Biochemist: This site on the flagellar basal-body rod protein FlgC mixes greasy helical side chains with charged and polar ones. How does an antibody cover the former while accommodating the latter?

The target is: MDFASTLGVSASGMDAQSQRLRVIAENLANQDTTGSTPGADPYRRKTITFSEALNDETGASEVGVERIGRDERYFETRFDPSHPAANAQGYVKIANVDSMVEMTDMREAERSYTANLNTMQTTRTMLSRTLDLLK

The starting Fv, numbered sequentially along each chain, is: VH: EVQLVESGGGLVQPGGSLRLSCAASGFTFSKFYMNWVRQAPGKGLEWVSWISNDGSSTYYADSVKGRFTISRDNAKNSLSLQMNSLRDEDTAVYYCARALGGGGYGPINVWGQGTTVTVSS VL: DIQMTQSPSSVSASVGDRVTITCRASQGIGFYLAWYQQKPGKAPKFLIYAHLPFLSGVPSRFSGSGSGTDFTLTISSLQPEDFATYYCLQIESSPYTFGGGTKVEIK

The two are predicted to dock like this:
Amino acid sequence: MDFASTLGVSASGMDAQSQRLRVIAENLANQDTTGSTPGADPYRRKTITFSEALNDETGASEVGVERIGRDERYFETRFDPSHPAANAQGYVKIANVDSMVEMTDMREAERSYTANLNTMQTTRTMLSRTLDLLK
Amino acid sequence: EVQLVESGGGLVQPGGSLRLSCAASGFTFSKFYMNWVRQAPGKGLEWVSWISNDGSSTYYADSVKGRFTISRDNAKNSLSLQMNSLRDEDTAVYYCARALGGGGYGPINVWGQGTTVTVSS
Amino acid sequence: DIQMTQSPSSVSASVGDRVTITCRASQGIGFYLAWYQQKPGKAPKFLIYAHLPFLSGVPSRFSGSGSGTDFTLTISSLQPEDFATYYCLQIESSPYTFGGGTKVEIK
Repeated sequence: MDFASTLGVSASGMDAQSQRLRVIAENLANQDTTGSTPGADPYRRKTITFSEALNDETGASEVGVERIGRDERYFETRFDPSHPAANAQGYVKIANVDSMVEMTDMREAERSYTANLNTMQTTRTMLSRTLDLLK
Repeated sequence: EVQLVESGGGLVQPGGSLRLSCAASGFTFSKFYMNWVRQAPGKGLEWVSWISNDGSSTYYADSVKGRFTISRDNAKNSLSLQMNSLRDEDTAVYYCARALGGGGYGPINVWGQGTTVTVSS
Repeated sequence: DIQMTQSPSSVSASVGDRVTITCRASQGIGFYLAWYQQKPGKAPKFLIYAHLPFLSGVPSRFSGSGSGTDFTLTISSLQPEDFATYYCLQIESSPYTFGGGTKVEIK
């Protein structure tokens, strides 16, 4: 049956989007996280990269997490001379998290997660109906 | 230390006006959508209004549309709510609140302490 | 406008109990639901966005689940500081709408 390959592909997609959602949530939770000493770096945005992985039992290409990394873009600054992380010029480095981009990415991950969930539910219903016919 | 501090609450008669202010600090104010949320005594939370990060878009609950005006001054890191034609049902604690991010669909994640508005004869 | 029906309106529980709070949306809202905790005389506090259990500053005993129309907040082992009123908020579309609240009280 192709049910096994469809369930495997859908499950891998849900897992991948769940990990993507976790990375996005961590970035959003830390968007206000600064350094604690003068001139120190703030929270650095996490990144996630995906790759194809062959399922040996079904022969289907499934998605997997290749890498969780860090975004190397520069940090913007805010003038706040009384802040513990302010440099000698009074500027504090701000996390390189753009919350509008993170929210857009969250919407995309949610849509992909829901699509995989719907496919999995439909496949399980068809499998259940097939098994009922064998009785 | 992200902070929101509301002010301008008080006692006002029906039909009167008040202007609430919210001072923001500890974040880049101009990057975030801002909200007003209110809570009548002994009641649940009611969302009132949001304003986009650059002030170009606003939205109001039907209960306040036409009477309340949300505005912001990104140079002063301040949010305002002009309340006109006040009614008894507008009596509440008013909270200034920051959205988690942009796009108009960001959850509220930072709240001020609230300022009390009482509309009474 | 999307109506949020939150239940129960109150629950009496003991320290260590598992508490489950639900919100139902009048139409599909995807994952666009947030949970808030409010203690008497205090401002609400953001707890959870959707089913994302590891937001900074929120104890791991709090978890969210659900999508579409039916959502659940679970406190796996109630602590003394968790006695509060909990609200859901939908943010799929404006106007944003809160659930009616669930008061969690000492039994």

Structural biologist: Structures and effects alike come from computed predictions of the interface, not from measurement. Each design is compared with the parent, the best one so far.

Biochemist: What does heavy-chain F32H do? The phenylalanine rests against target Q31.

Structural biologist: It is predicted to diminish binding. No reliable pose emerges, so I can only infer that the smaller, more polar ring covers Q31 less well.

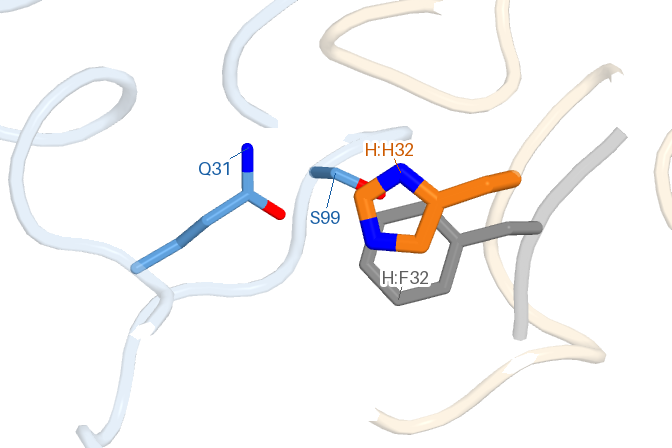
Heavy-chain F32H near target Q31 and S99, with the old side chain gray, the new one orange and target residues blue. Throughout, dashed lines are the polar contacts of just the one model drawn; the text follows the consensus of the predictions, so the two can differ.

Biochemist: And heavy-chain G26Q with G106M? The first glycine grazes target R78, the second target M103.

Structural biologist: Predicted affinity is about unchanged, so the parent stays. The glutamine brushes target R78 and D80, and the methionine packs against M103, but light-chain Y32 leaves target R107. Gain and loss may cancel.

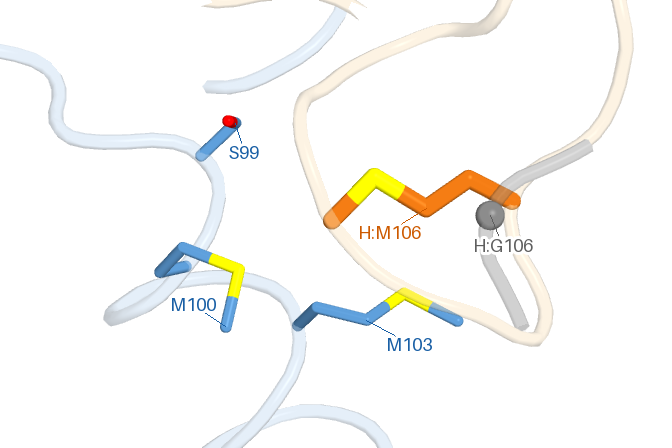
Heavy-chain G106M beside target S99, M100 and M103.

Biochemist: Light-chain Y49, in the framework, lies against target M106. What about Y49N?

Structural biologist: Predicted affinity decreases sharply, and the complex cannot be placed reliably. Aromatic rings pair well with methionine, and asparagine is probably too short and polar to substitute.

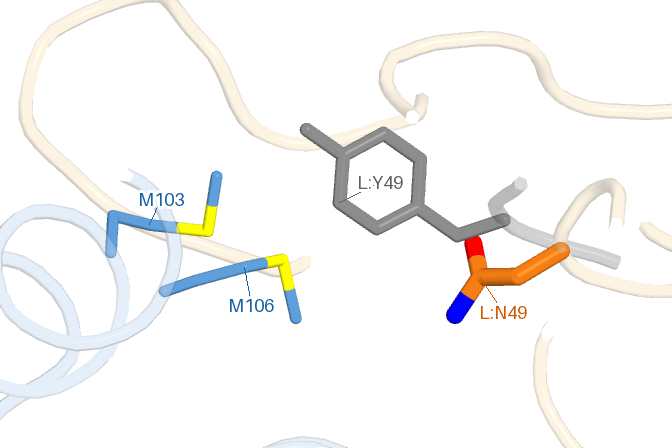
Light-chain Y49N with target M103 and M106.

Biochemist: Take light-chain F31Y and F54S together. F31 contacts target E110, while F54 covers target R22 and A25.

Structural biologist: That design badly underperforms in silico, with no dependable pose. Removing the ring at 54 is the larger chemical change, but I can't assign the loss to either swap.

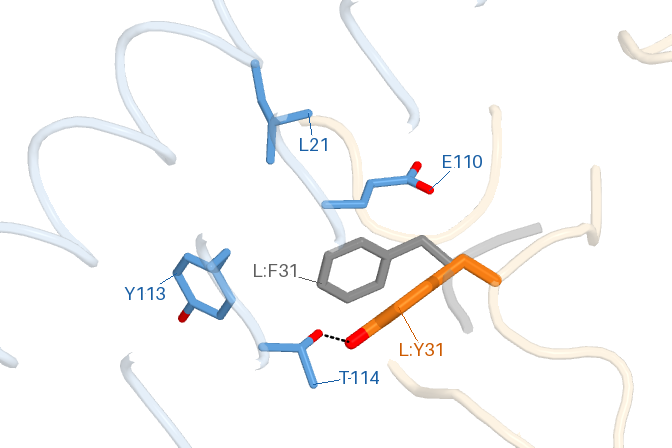
Light-chain F31Y among target L21, E110, Y113 and T114.

Biochemist: What about light-chain L55S, in CDR-L2, where leucine sits on target A25?

Structural biologist: It is predicted to boost binding and becomes the parent. Serine only skims target A29, but light-chain L52 gains target R22, light-chain F54 gains target L28, and heavy-chain G26 forms a backbone hydrogen bond with target R78. Light-chain Y32 loses target R107. Perhaps the smaller residue lets its neighbours settle.

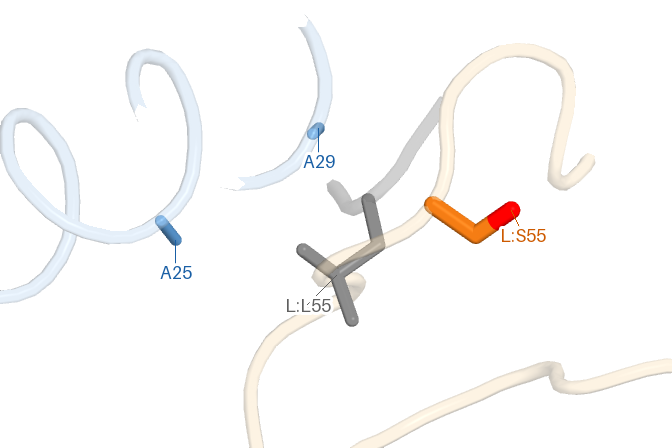
Light-chain L55S near target A25 and A29.

Biochemist: Light-chain F54 now covers target A25, L28 and M106. How does F54E fare?

Structural biologist: Predicted affinity decreases steeply. There is no trustworthy pose, but with serine next door, losing the ring may leave this hydrophobic patch facing only polar side chains from these positions.

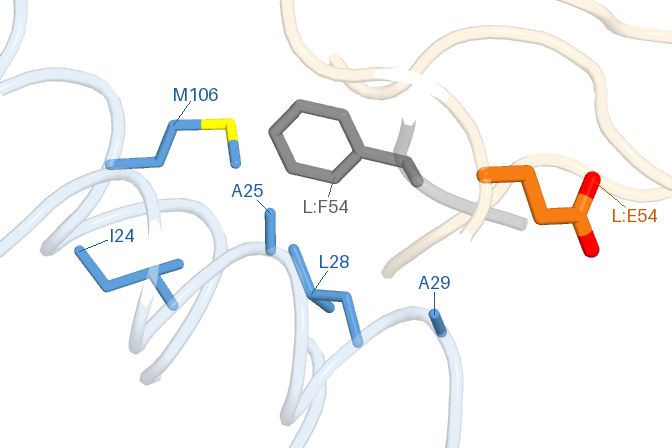
Light-chain F54E with target I24, A25, L28, A29 and M106.

Biochemist: Heavy-chain R98, in CDR-H3, forms a salt bridge with target D32. What follows from R98N?

Structural biologist: The swap is predicted to diminish binding greatly, and the arrangement becomes uncertain. Asparagine has neither arginine's charge nor its reach, which suggests the bridge is an anchor.

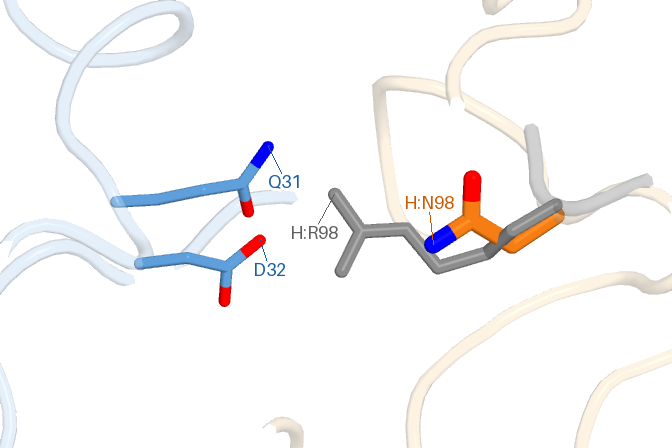
Heavy-chain R98N beside target Q31 and D32.

Biochemist: And heavy-chain F32T, replacing the CDR-H1 ring on target Q31?

Structural biologist: It underperforms in silico. Threonine finds no lasting contact, and heavy-chain L100 loses its backbone hydrogen bond to Q31. Light-chain L52 and F54 come off target R22 and M106 respectively, while heavy-chain E1 nears the like-charged target D80. The ring may help position the whole Fv.

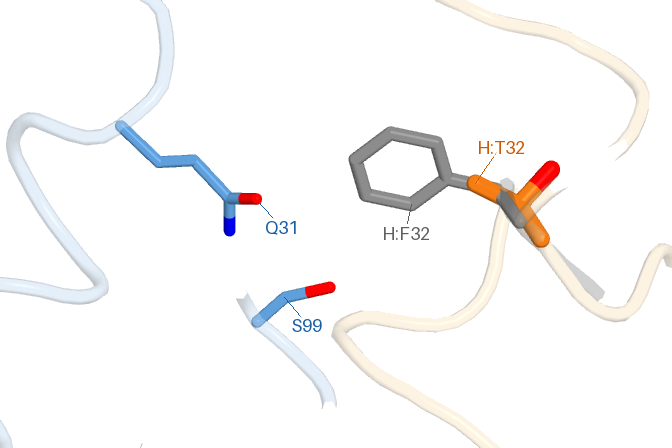
Heavy-chain F32T near target Q31 and S99.

Biochemist: What if heavy-chain F32Q replaces that same ring on target Q31?

Structural biologist: Predicted affinity decreases. Glutamine just brushes target S99, and the backbone hydrogen bond of heavy-chain L100 moves from Q31 to S99. Light-chain Y32 regains target R107, apparently without making up for the ring's broad face.

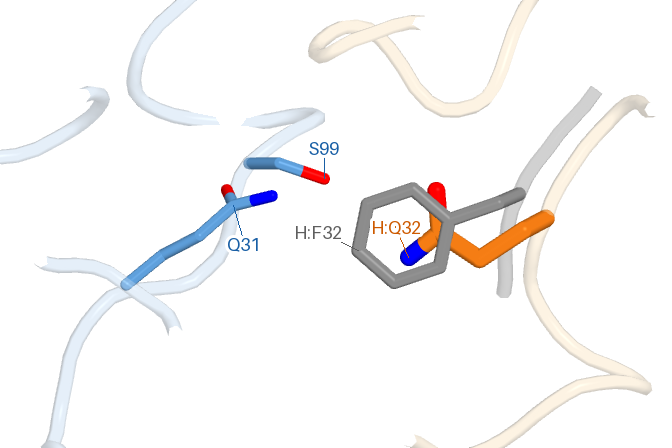
Heavy-chain F32Q with target Q31 and S99.

Biochemist: Consider heavy-chain G104D with light-chain S55Q. The glycine has no stable partner, and the serine skims target A29.

Structural biologist: The design performs about the same in silico and isn't carried forward. Neither new side chain holds a target contact, so both may face solvent, where polar groups cost little.

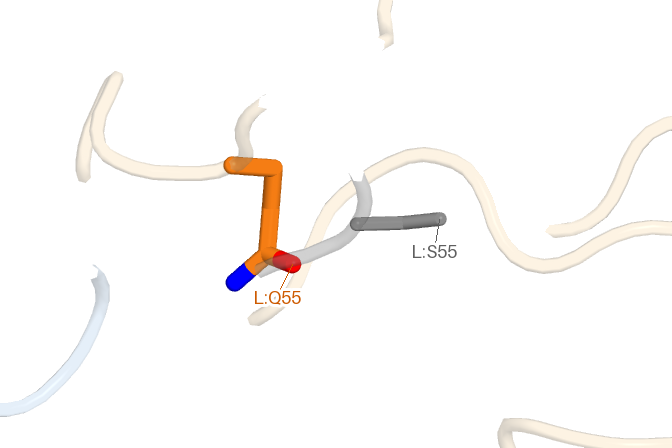
Light-chain S55Q, with the old binder laid onto the new pose and no target residue close enough to draw.

Biochemist: How about heavy-chain F27R with light-chain H51L? The phenylalanine lightly touches target D32 and R78, the histidine target L21.

Structural biologist: Together they are predicted to diminish binding severely, leaving no credible pose. Arginine might repel R78 or unsettle CDR-H1, but the light-chain swap could also be responsible.

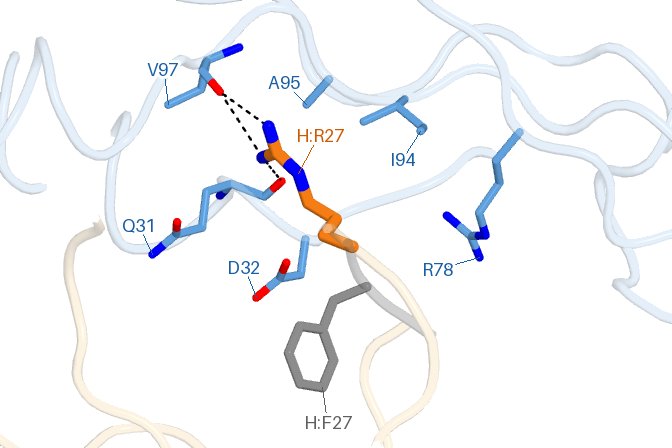
Heavy-chain F27R among target Q31, D32, R78, I94, A95 and V97.

Biochemist: What does heavy-chain F32H do in the current parent, where the ring still meets target Q31?

Structural biologist: It underperforms in silico here too. Histidine makes only glancing contact with Q31. Taken with threonine and glutamine, this suggests a preference for a large nonpolar ring.

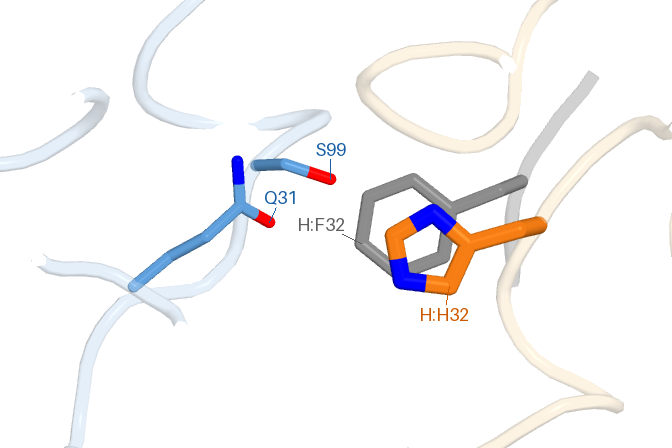
Heavy-chain F32H beside target Q31 and S99.

Biochemist: Heavy-chain P107, in CDR-H3, has no consistent target contact. What about P107L?

Structural biologist: Predicted affinity increases, making this the parent. Leucine merely grazes target M103, but heavy-chain Y33 now packs against target M100. Heavy-chain L100 trades its hydrogen bond to target Q31 for packing against target S99 and M103. Removing proline's backbone constraint may let the loop fit this methionine-rich helix.

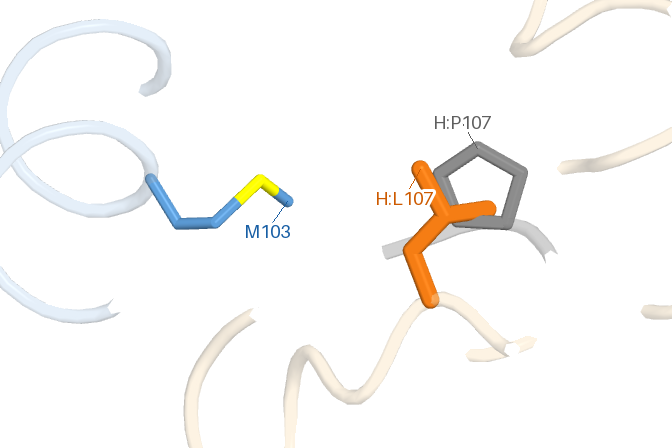
Heavy-chain P107L near target M103.

Biochemist: And heavy-chain G101E? That glycine lightly touches target S99, M100 and M103.

Structural biologist: It underperforms by a wide margin in silico. Glutamate only brushes S99 and M103, and the packing just gained by heavy-chain Y33 and L100 disappears. There is probably little room for a charged side chain so near the helix.

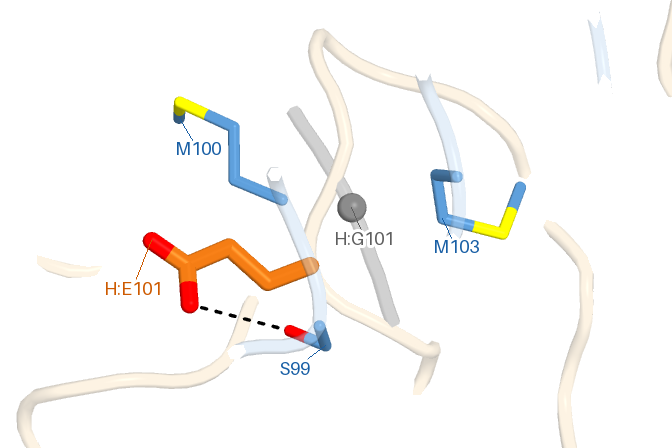
Heavy-chain G101E with target S99, M100 and M103.

Biochemist: What about light-chain F54E with S55L? The ring covers target A25, L28 and M106, while the serine now has no regular partner.

Structural biologist: The pair outperforms the parent in silico and is kept. Leucine covers A25 and L28, glutamate lies against target R22, and heavy-chain G101 gains a backbone hydrogen bond to target S99. Each swap goes against an earlier result, so the positions appear coupled. Leucine may take over the hydrophobic job, freeing glutamate to sit by the positive arginine.

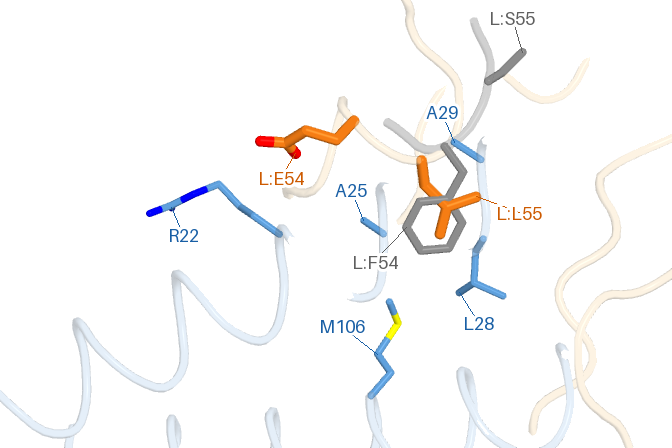
Light-chain F54E and S55L near target R22, A25, L28, A29 and M106, with the old binder laid onto the new pose.

Biochemist: Which design comes out best overall?

Structural biologist: That one. Its predicted affinity is far above the start's, with moderate confidence in the modelled interface. Light-chain 55 is leucine again, so the net swaps are heavy-chain P107L and light-chain F54E.

Its sequence is: VH: EVQLVESGGGLVQPGGSLRLSCAASGFTFSKFYMNWVRQAPGKGLEWVSWISNDGSSTYYADSVKGRFTISRDNAKNSLSLQMNSLRDEDTAVYYCARALGGGGYGLINVWGQGTTVTVSS VL: DIQMTQSPSSVSASVGDRVTITCRASQGIGFYLAWYQQKPGKAPKFLIYAHLPELSGVPSRFSGSGSGTDFTLTISSLQPEDFATYYCLQIESSPYTFGGGTKVEIK

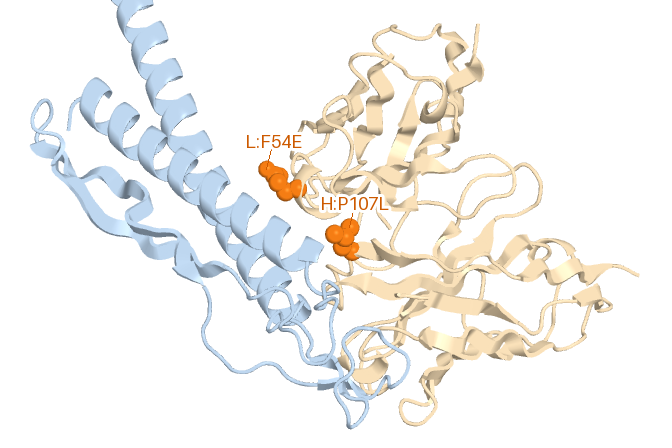
The whole final complex, target pale blue and binder pale orange, with side chains that differ from the start as orange spheres.

Biochemist: So what does this target want from a binder?

Structural biologist: The predictions favor nonpolar cover for its helices, with complementary charges alongside. On the heavy chain, that means positive R98 for target D32, a phenyl ring at 32 for target Q31, and leucine over proline at 107, apparently helping heavy-chain Y33 and L100 reach target M100 and M103. On the light chain, they favor aromatic Y49 on target M106, and L55 on target A25 and L28 paired with E54 beside target R22.

They argue against smaller polar residues at heavy-chain 32 or light-chain 49, neutral asparagine at heavy-chain 98, glutamate in place of heavy-chain G101, and making light-chain 54 and 55 both polar.